Student: The target is a phage protein from Bacillaceae, or possibly one domain of it: MNEIFTDYGIAIHEKDGRYFYTTDSGWFVSRDVTFEITKAEAEKAQLNAQEAYIILMKYERLGKYKF

The starting binder is an antibody Fv: VH: EVQLVESGGGLVQPGGSLRLSCAASGFLIIFGAIHWVRQAPGKGLEWLGEINLVRGKTDYADSVKGRFTISADTSKNTAYLQMNSLRAEDTAVYYCARPQRVSGGGFRLYWGQGTLVTVSS VL: DIQMTQSPSSLSASVGDRVTITCRASQDISDDLAWYQQKPGKAPKLLIYSASTLQSGVPSRFSGSGSGTDFTLTISSLQPEDFATYYCQQYDSKPYTFGQGTKVEIK

This is the structural model for those sequences.
């Protein structure tokens, strides 16, 4: 995967026209937590921290990942 | 550059209260967890609890549950440890810590410098 | 709670010595174990996580091994800056717990 953005403690990755949001999973866990997002969401996440947080909260509430 | 700075430590009498602050810079606390860890003089390390702002959840060690409360003010990018009903055995250096994802994968664990709380009559 | 027992509690060693510190968990923690170095007046410094993964910037003379319940930190050739207290810590389940520490002193 290609890391196209990293800021605020999150990253956006791209592979073959698909977009992925990566965040950390918490205390002393070395594992990244990654889930697929839309291109529009990837673009919004790169605008500022508030947009990135709204996207993270959306996917947390949808149960797409767990810490 | 990531930094955590604890403040608010000092001398307090048994039964008293004190609020510690963990001011963060170089990252936003809303994207994960802040942990509190203490170390009594000459003793080992003890995890006290965490606040995870993505999940909106706090967790505590049994030794402090019901007496300590972890909270945050996202507008100030600061976590807090409210300590009530303090006892002599709560005398320690208090640290906050943040695991943070780094570019290219992996993580780093950031610690503050610590703030001393002394509970003595 | 998962108890973490370190051995020895202290040791004396000379520069150049091979140092081995062990850590035993009261139940299986897989590889969810970290090692820390702490010098007086300073916050702990993460050396190793996932039992054997060296944190970026940590010298290669540090290594970790083990899984399940028995874990080892090894310093292959002790340096003057390695005199410190070392802690293991499990992060398999909350509450996260630390070993009692191992103090490495100049002989």
């Amino acid at each position: 995967m290609n890391e196209i953005f990293t800021d605020y403690g999150i990253a956006i990755h791209e592979k073959d026209g698909r977009y992925f949001y990566t965040t950390d999973s918490g205390w002393f866990v070395s594992r990244d937590v990654t889930f697929e997002i839309t291109k529009a969401e990837a673009e919004k996440a790169q605008l500022n921290a508030q947009e990135a947080y709204i996207i993270l909260m959306k996917y947390e509430r949808l149960g797409k990942y767990k810490f | 550059e990531v930094q955590l700075v604890e403040s608010g430590g000092g001398l307090v009498q048994p039964g008293g209260s004190l609020r510690l602050s963990c001011a963060a810079s170089g990252f936003l606390i809303i994207f994960g967890a802040i942990h509190w860890v203490r170390q009594a003089p000459g003793k080992g390390l003890e995890w006290l609890g965490e606040i995870n702002l993505v999940r909106g959840k706090t967790d505590y060690a049994d030794s402090v549950k019901g007496r300590f409360t972890i909270s945050a003010d996202t507008s100030k990018n600061t976590a807090y440890l409210q300590m009530n009903s303090l006892r002599a055995e709560d005398t320690a250096v208090y640290y906050c810590a943040r695991p943070q994802r780094v570019s290219g994968g992996g993580f780093r664990l950031y610690w503050g410098q610590g703030t001393l709380v002394t509970v003595s009559s | 709670d998962i108890q973490m027992t370190q051995s020895p509690s202290s040791l004396s060693a000379s520069v150049g010595d091979r140092v081995t510190i062990t850590c035993r968990a009261s139940q299986d923690i897989s590889d969810d174990l970290a090692w820390y170095q702490q010098k007086p007046g300073k916050a702990p410094k993460l050396l190793i996580y996932s039992a054997s993964t060296l944190q970026s910037g940590v010298p290669s003379r540090f290594s970790g091994s083990g899984s399940g319940t028995d874990f080892t930190l090894t310093i292959s050739s002790l340096q003057p800056e390695d005199f410190a207290t070392y802690y293991c810590q499990q992060y398999d389940s909350k509450p996260y717990t630390f070993g009692q520490g191992t103090k490495v002193e100049i002989k």

How does it sit?

Tutor: All structures and outcomes here come from computer predictions rather than measurements. Numbering is sequential along each chain. HC and LC mark the antibody's heavy and light chains, and residues without either label belong to the target.

HC Phe31 nestles among the target's Tyr8, Ile10, Ala49, Ala52, Tyr53 and Leu56, while HC Arg55 pairs with Glu60. HC CDR3 reaches the acidic Glu3, Asp24 and Asp32. Along with LC CDR3, it also holds the target loop carrying Trp27, Phe28 and Val29.

Student: HC Ile30 rests on Tyr53, and HC Phe107 on Val29 and Ser30. What happens with HC Ile30Leu and HC Phe107Asp?

Tutor: The pair is predicted to be neutral. The leucine still meets Tyr53, but the aspartate finds no lasting partner. HC Gly104 loses its hydrogen bond to Glu3, while HC Arg108 gains a salt bridge to Asp32, so losses and gains may cancel.

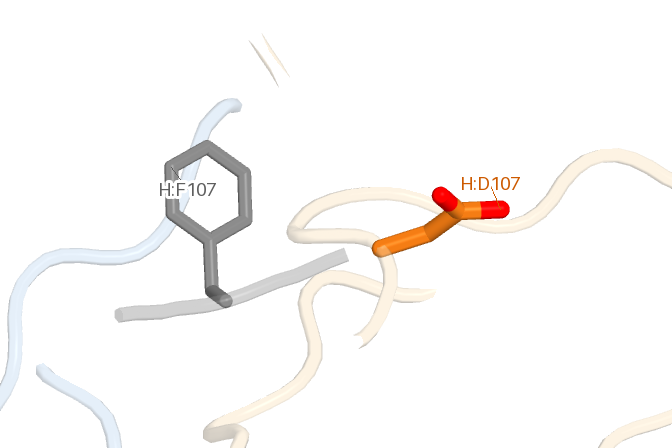
HC Phe107Asp, with the old binder overlaid on the new pose and no target residue near enough to draw; close-ups show old side chains gray, new ones orange and target residues blue. These views use one predicted model apiece and draw its polar contacts as dashes; the text counts only contacts that most of the models share.

Student: Back on the starting baseline, HC Arg101 bridges Glu3 and Asp32, and HC Phe31 occupies its pocket. How about HC Phe31Lys with HC Arg101Asn?

Tutor: That variant underperforms in silico, and its placement is too uncertain to read contacts from. Putting a charge into a largely hydrophobic pocket is a plausible cause, though the arginine goes too.

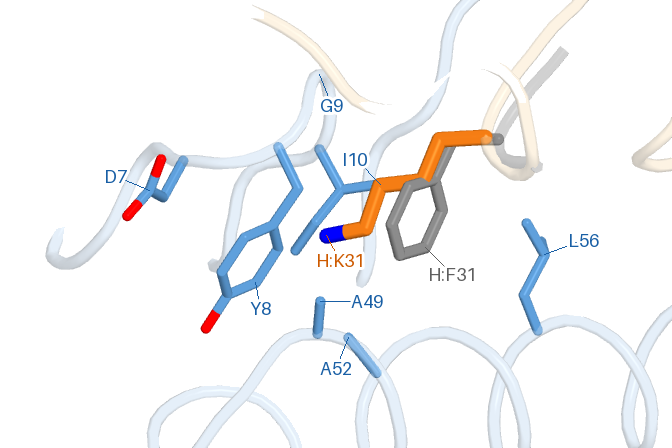
HC Phe31Lys overlaid on the earlier pose, near target Tyr8, Ile10, Ala49, Ala52 and Leu56.

Student: HC Ala97 has no consistent contact, and HC Ser103 hydrogen-bonds to Glu3. What of HC Ala97Asp and HC Ser103Val?

Tutor: Computed binding goes down, again without a reliable pose. Valine lacks the hydroxyl, and aspartate may be awkward at the base of the loop, but either explanation is a guess.

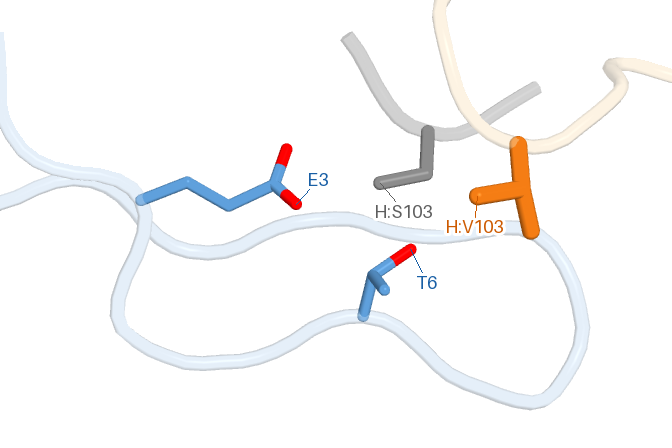
HC Ser103Val beside target Glu3 and Thr6.

Student: And LC Ser50Asn with LC Tyr96Arg? The serine has no stable partner, while the tyrosine lies against Trp27 and Phe28.

Tutor: There is little predicted change. The asparagine grazes Arg31, the arginine only brushes the two rings, and HC His35 gains a hydrogen bond to the Gly26 backbone. The tyrosine's packing appears dispensable.

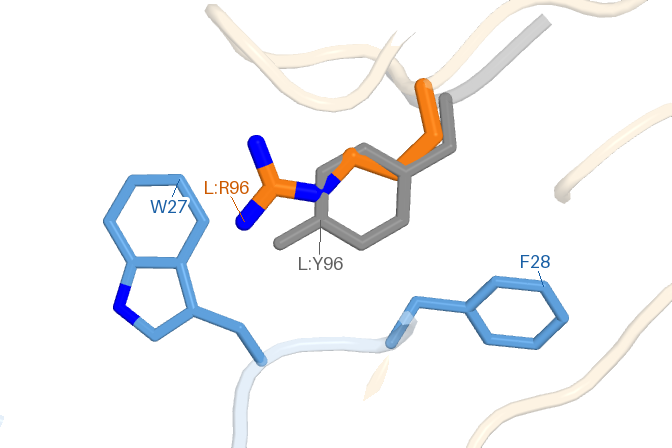
LC Tyr96Arg with target Trp27 and Phe28.

Student: Suppose HC Arg101Ile replaces the arginine that pairs with Glu3 and Asp32, and HC Phe107Tyr alters the ring on Val29 and Ser30.

Tutor: It performs about like the baseline in silico. The isoleucine packs against Gly9, Ile10, Ala11 and Thr22, and the tyrosine hydrogen-bonds to Asp32. These contacts may make up for the lost salt bridges.

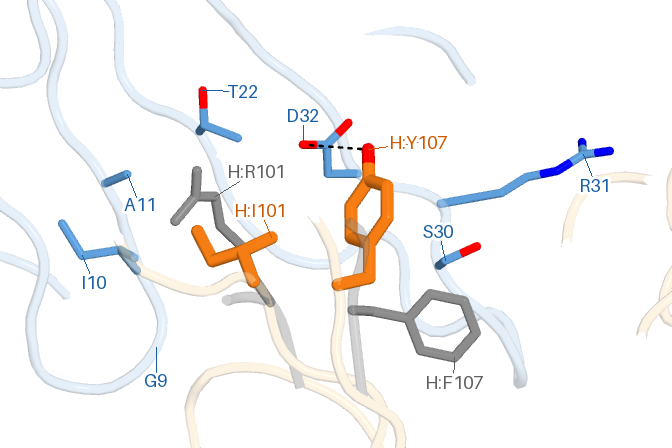
HC Arg101Ile and HC Phe107Tyr among target Gly9, Ile10, Ala11, Thr22, Ser30 and Asp32.

Student: What if those same residues undergo HC Arg101Lys and HC Phe107Trp instead?

Tutor: Computed binding again holds level. The lysine keeps the bridge to Asp32 but not Glu3, and the tryptophan covers Val29 and Ser30 as before. Both positions seem tolerant.

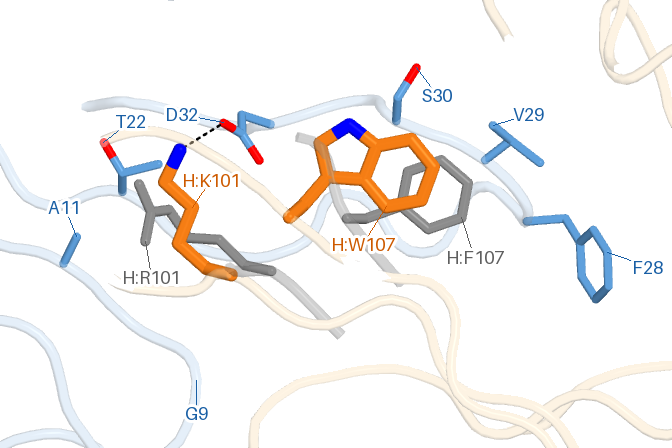
HC Arg101Lys and HC Phe107Trp near target Gly9, Thr22, Val29, Ser30 and Asp32.

Student: LC Tyr91 leans on Val29, and LC Tyr96 on Trp27 and Phe28. How do LC Tyr91Asp and LC Tyr96Phe fare?

Tutor: They come out neutral in the prediction. The aspartate hydrogen-bonds to the backbone of Phe28 and Val29, and the phenylalanine keeps the ring contacts. Elsewhere, HC Leu53 loses its backbone bond to Tyr53 and HC Arg101 packs less on Asp32, perhaps offsetting the new bonds.

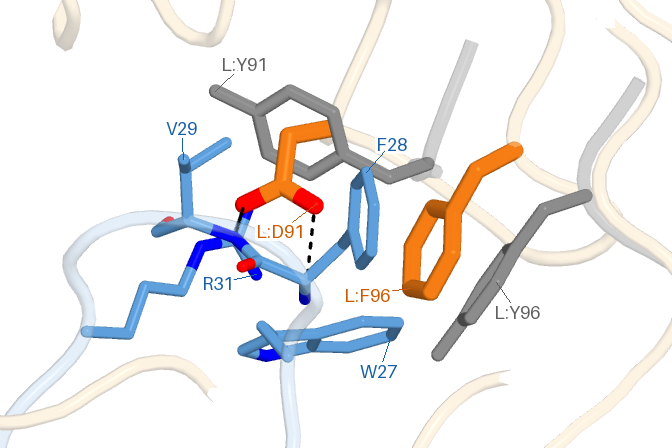
LC Tyr91Asp and LC Tyr96Phe with target Trp27, Phe28, Val29 and Arg31.

Student: HC Pro99 just skims Asp24, Trp27 and Phe28. What about HC Pro99His, with HC Arg101Ile removing the bridges to Glu3 and Asp32?

Tutor: This is a better predicted binder and becomes the baseline. The histidine packs on Asp24 and hydrogen-bonds to Asp32, while the isoleucine lies along Gly9, Ile10, Thr22, Thr23 and Asp32. Unlike proline, histidine can donate a hydrogen bond, which probably suits this acidic patch. The isoleucine's earlier neutral showing points toward the histidine, but neither mutation is tested alone.

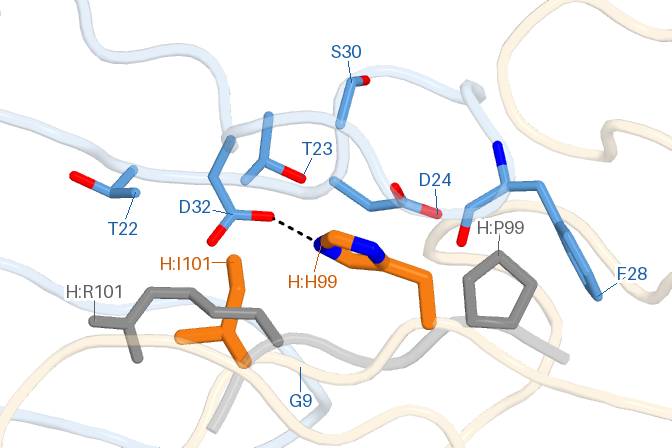
HC Pro99His and HC Arg101Ile among target Gly9, Thr22, Thr23, Asp24 and Asp32.

Student: HC Phe31 still sits between Tyr8 and the helix carrying Leu56, and HC Gly105 lightly touches Glu3. What do HC Phe31Trp and HC Gly105Glu do?

Tutor: They are predicted to be deleterious. The tryptophan stays in the pocket but misses Leu56, and neighbouring HC Ile30 and HC Val54 lose packing on the helix. The larger ring may fit poorly. The glutamate finds no partner and could be unwelcome near Glu3.

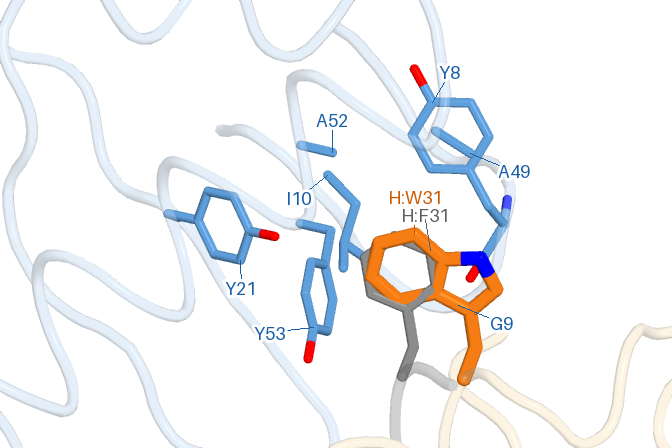
HC Phe31Trp among target Tyr8, Ile10, Ala49, Ala52 and Tyr53.

Student: And HC Phe31Leu in that pocket, with HC Val102Trp where the valine brushes Glu3 and Thr6?

Tutor: The result is a predicted loss. The leucine keeps most pocket contacts but no longer packs on Leu56, and the tryptophan merely grazes Thr6. Hydrophobicity alone may not be enough for this pocket.

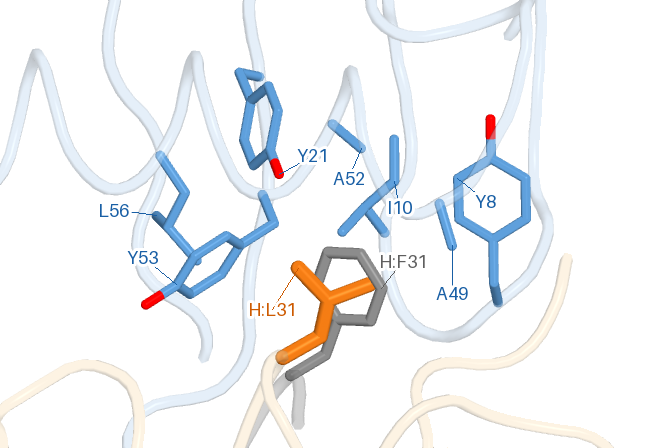
HC Phe31Leu with target Tyr8, Ile10, Ala49, Ala52, Tyr53 and Leu56.

Student: In this baseline HC Val54 contacts Leu56 and Phe67, while LC Tyr96 remains on Trp27 and Phe28. What follows from HC Val54Pro and LC Tyr96Pro?

Tutor: The variant outperforms the baseline in silico, so both carry forward. HC Pro54 keeps Leu56, LC Pro96 hardly reaches Phe28, and LC Lys94 now lies against Trp27. The contacts don't readily explain the gain, though prolines might steady the loops in a useful shape.

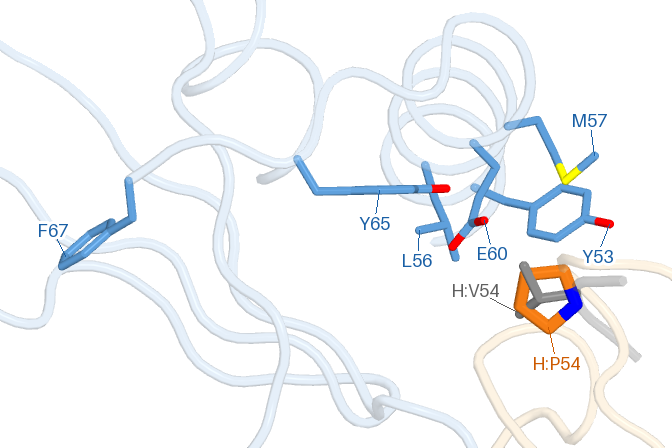
HC Val54Pro near target Tyr53, Leu56, Met57 and Phe67.

Student: HC Asn52 skims Ser25 and Gly26, and HC Val102 skims Thr6. How about HC Asn52Gly with HC Val102Ile?

Tutor: That makes a poorer predicted binder. Both new residues touch the target only faintly, and HC Ala33 and HC Pro54 actually gain packing. The contacts offer no clear cause, but glycine may loosen HC CDR2.

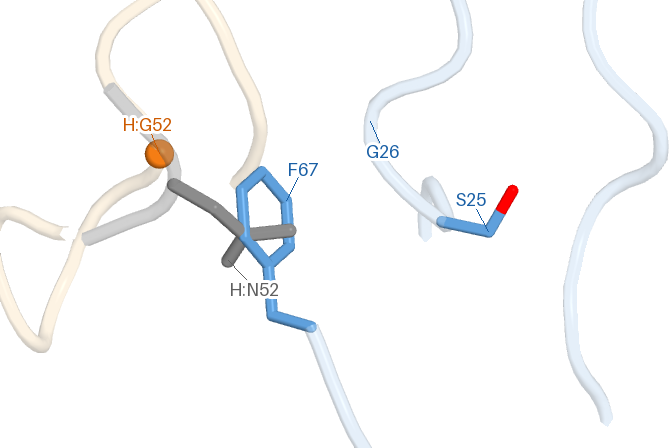
HC Asn52Gly near target Ser25, Gly26 and Phe67.

Student: HC Phe31 now adds a backbone bond to Thr23 to its pocket contacts, and HC His35 packs on Trp27 and Phe28. What about HC Phe31Met and HC His35Met?

Tutor: Computed binding falls. HC Met31 keeps only Tyr8, Ala52 and Tyr53, HC Met35 loses Trp27, and HC Ala33 gives up a backbone bond to Asp24. A flexible chain probably fills the pocket less well than a flat ring, although the second mutation may contribute.

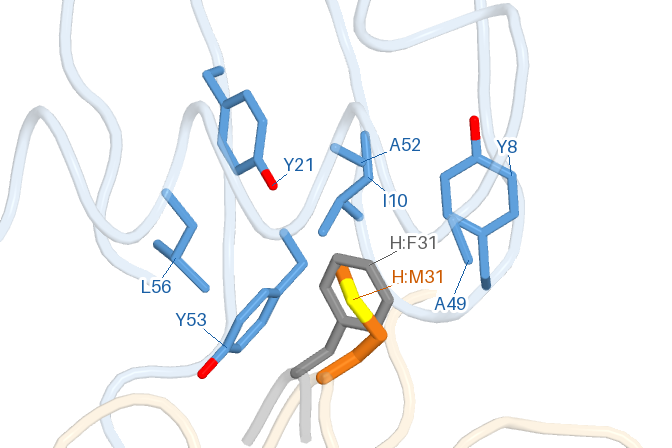
HC Phe31Met with target Tyr8, Ile10, Ala49, Ala52, Tyr53 and Leu56.

Student: HC Ser103 bonds to Glu3 and packs on Thr6, while framework residue LC Tyr49 grazes Val29. What happens with HC Ser103Asp and LC Tyr49Phe?

Tutor: The predicted effect is negligible. The aspartate stays on Thr6 despite sitting near the like-charged Glu3, and the phenylalanine still grazes Val29. The serine's hydrogen bond seems to matter little here.

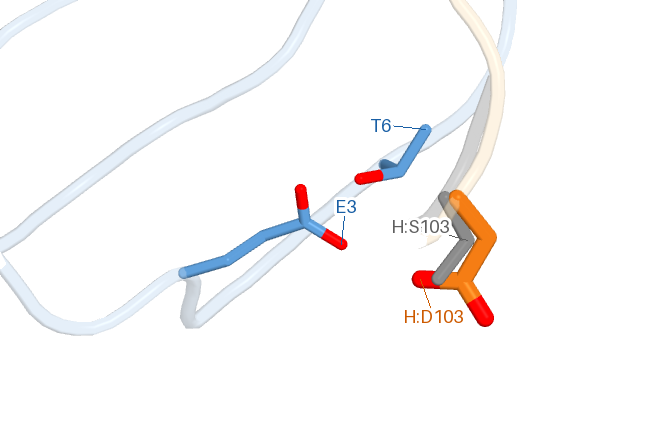
HC Ser103Asp beside target Glu3 and Thr6.

Student: LC Tyr91 currently rests on Val29 and Ser30, and LC Ser93 brushes Trp27. What comes of LC Tyr91Asp with LC Ser93Ala?

Tutor: A large predicted gain, making this the baseline. LC Asp91 fits against the loop from Trp27 to Ser30, hydrogen-bonding to the backbone of Phe28, Val29 and Ser30, while its own backbone bonds to Ser30 and Arg31. A compact carboxylate is well suited to accepting bonds from backbone NH groups.

LC Ala93 still only brushes Trp27, while LC Lys94 gains a bond to the Gly26 backbone. Since the aspartate appeared in a neutral variant earlier, its value may depend on the alanine or the mutations adopted since.

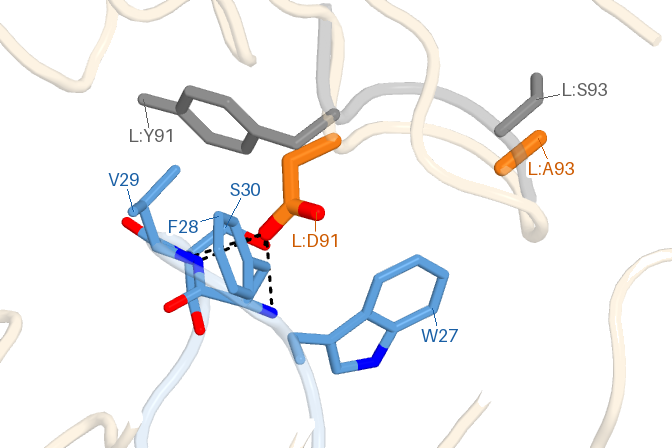
LC Tyr91Asp and LC Ser93Ala along target Trp27, Phe28, Val29 and Ser30.

Student: With LC Asp91 bonded to that loop and HC Gly32 just touching Asp24, how do HC Gly32Ser and LC Asp91Ser compare?

Tutor: They underperform heavily in silico. HC Ser32 packs on Asp24, but LC Ser91 retains only the bonds to Val29 and Arg31, and HC His99 loses its hold on Phe28 and Val29. A hydroxyl probably cannot replace the carboxylate's network, though losing the glycine could also hurt.

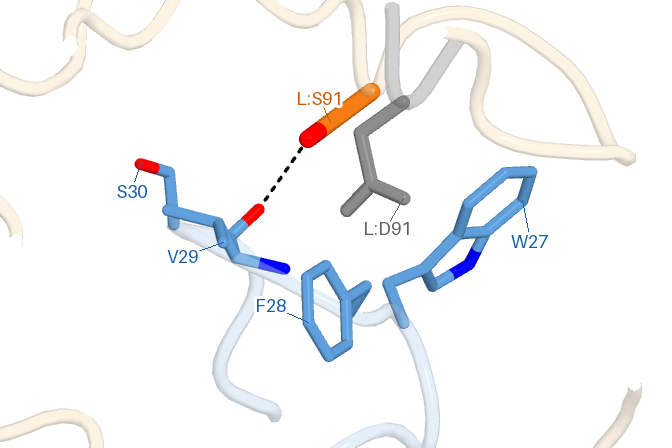
LC Asp91Ser with target Trp27, Phe28, Val29 and Ser30.

Student: HC Leu28 grazes Ala49, and HC Pro54 packs on Leu56. What about HC Leu28Arg and HC Pro54Gly?

Tutor: Computed binding drops sharply. The arginine gains packing and a backbone bond with Tyr8, but the glycine only skims Tyr53, Leu56 and Met57. HC Arg55 also loses packing on Glu60, and HC Gly105 its bond to Glu3. A floppier HC CDR2 is one possible reason.

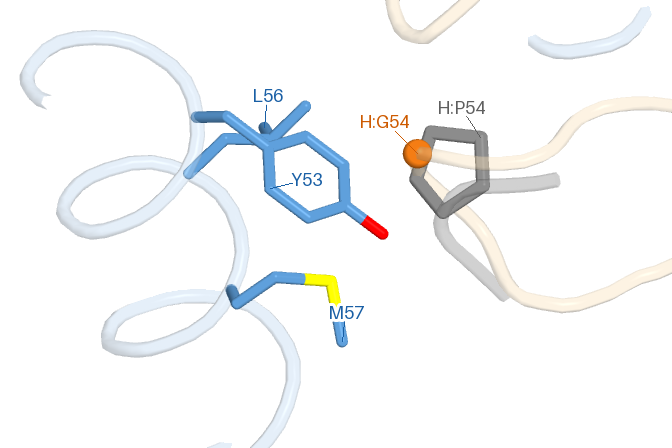
HC Pro54Gly facing target Tyr53, Leu56 and Met57.

Student: HC His99 packs on Asp24, Phe28 and Val29, bonding to Asp32 and the Phe28 backbone. LC Asp91 holds the same loop. What do HC His99Lys and LC Asp91Tyr give?

Tutor: A much poorer predicted binder. The lysine forms salt bridges with Asp24 and Asp32 but leaves Phe28 and Val29. The tyrosine packs on Val29 and Ser30 without the hydrogen bonds, and LC Asp32 loses its bridge to Arg31. New charge pairs apparently cannot make up for the lost grip on the loop.

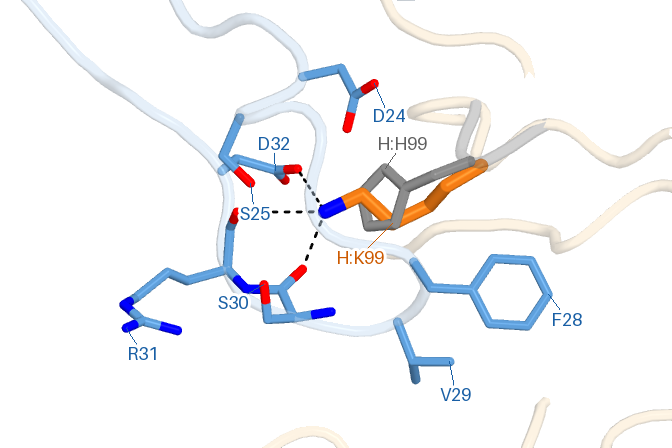
HC His99Lys near target Asp24, Phe28, Val29, Ser30 and Asp32.

Student: Which design is best overall?

Tutor: The one with HC Val54Pro, HC Pro99His, HC Arg101Ile, LC Tyr91Asp, LC Ser93Ala and LC Tyr96Pro. It far outperforms the start in silico, with a confidently predicted interface: VH: EVQLVESGGGLVQPGGSLRLSCAASGFLIIFGAIHWVRQAPGKGLEWLGEINLPRGKTDYADSVKGRFTISADTSKNTAYLQMNSLRAEDTAVYYCARHQIVSGGGFRLYWGQGTLVTVSS VL: DIQMTQSPSSLSASVGDRVTITCRASQDISDDLAWYQQKPGKAPKLLIYSASTLQSGVPSRFSGSGSGTDFTLTISSLQPEDFATYYCQQDDAKPPTFGQGTKVEIK

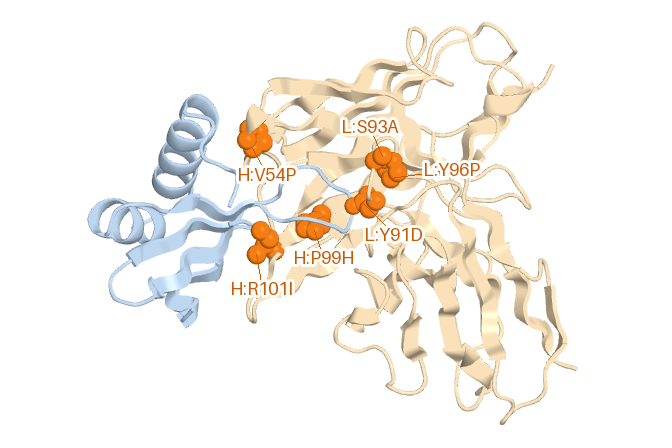
The whole final complex, with the target pale blue, the binder pale orange and side chains that differ from the start as orange spheres.

Student: So what does this target want from a binder?

Tutor: The predictions favor a close hold on the loop from Trp27 to Arg31, with aspartate at LC 91 bonding to its backbone and histidine at HC 99 linking it to Asp32. Hydrophobic residues such as HC Val37, HC Leu109 and HC Trp111 surround Phe28. They also favor phenylalanine at HC 31 for the pocket between Tyr8 and the helix, with proline at HC 54 on Leu56 and HC Arg55 paired with Glu60. HC 101, HC 107 and LC 96 are more forgiving.

They argue against replacing HC Phe31 or LC Asp91, introducing glycine at HC 52 or HC 54, and trading the loop contacts for salt bridges. Because the mutations come in pairs, each single-position preference remains an inference.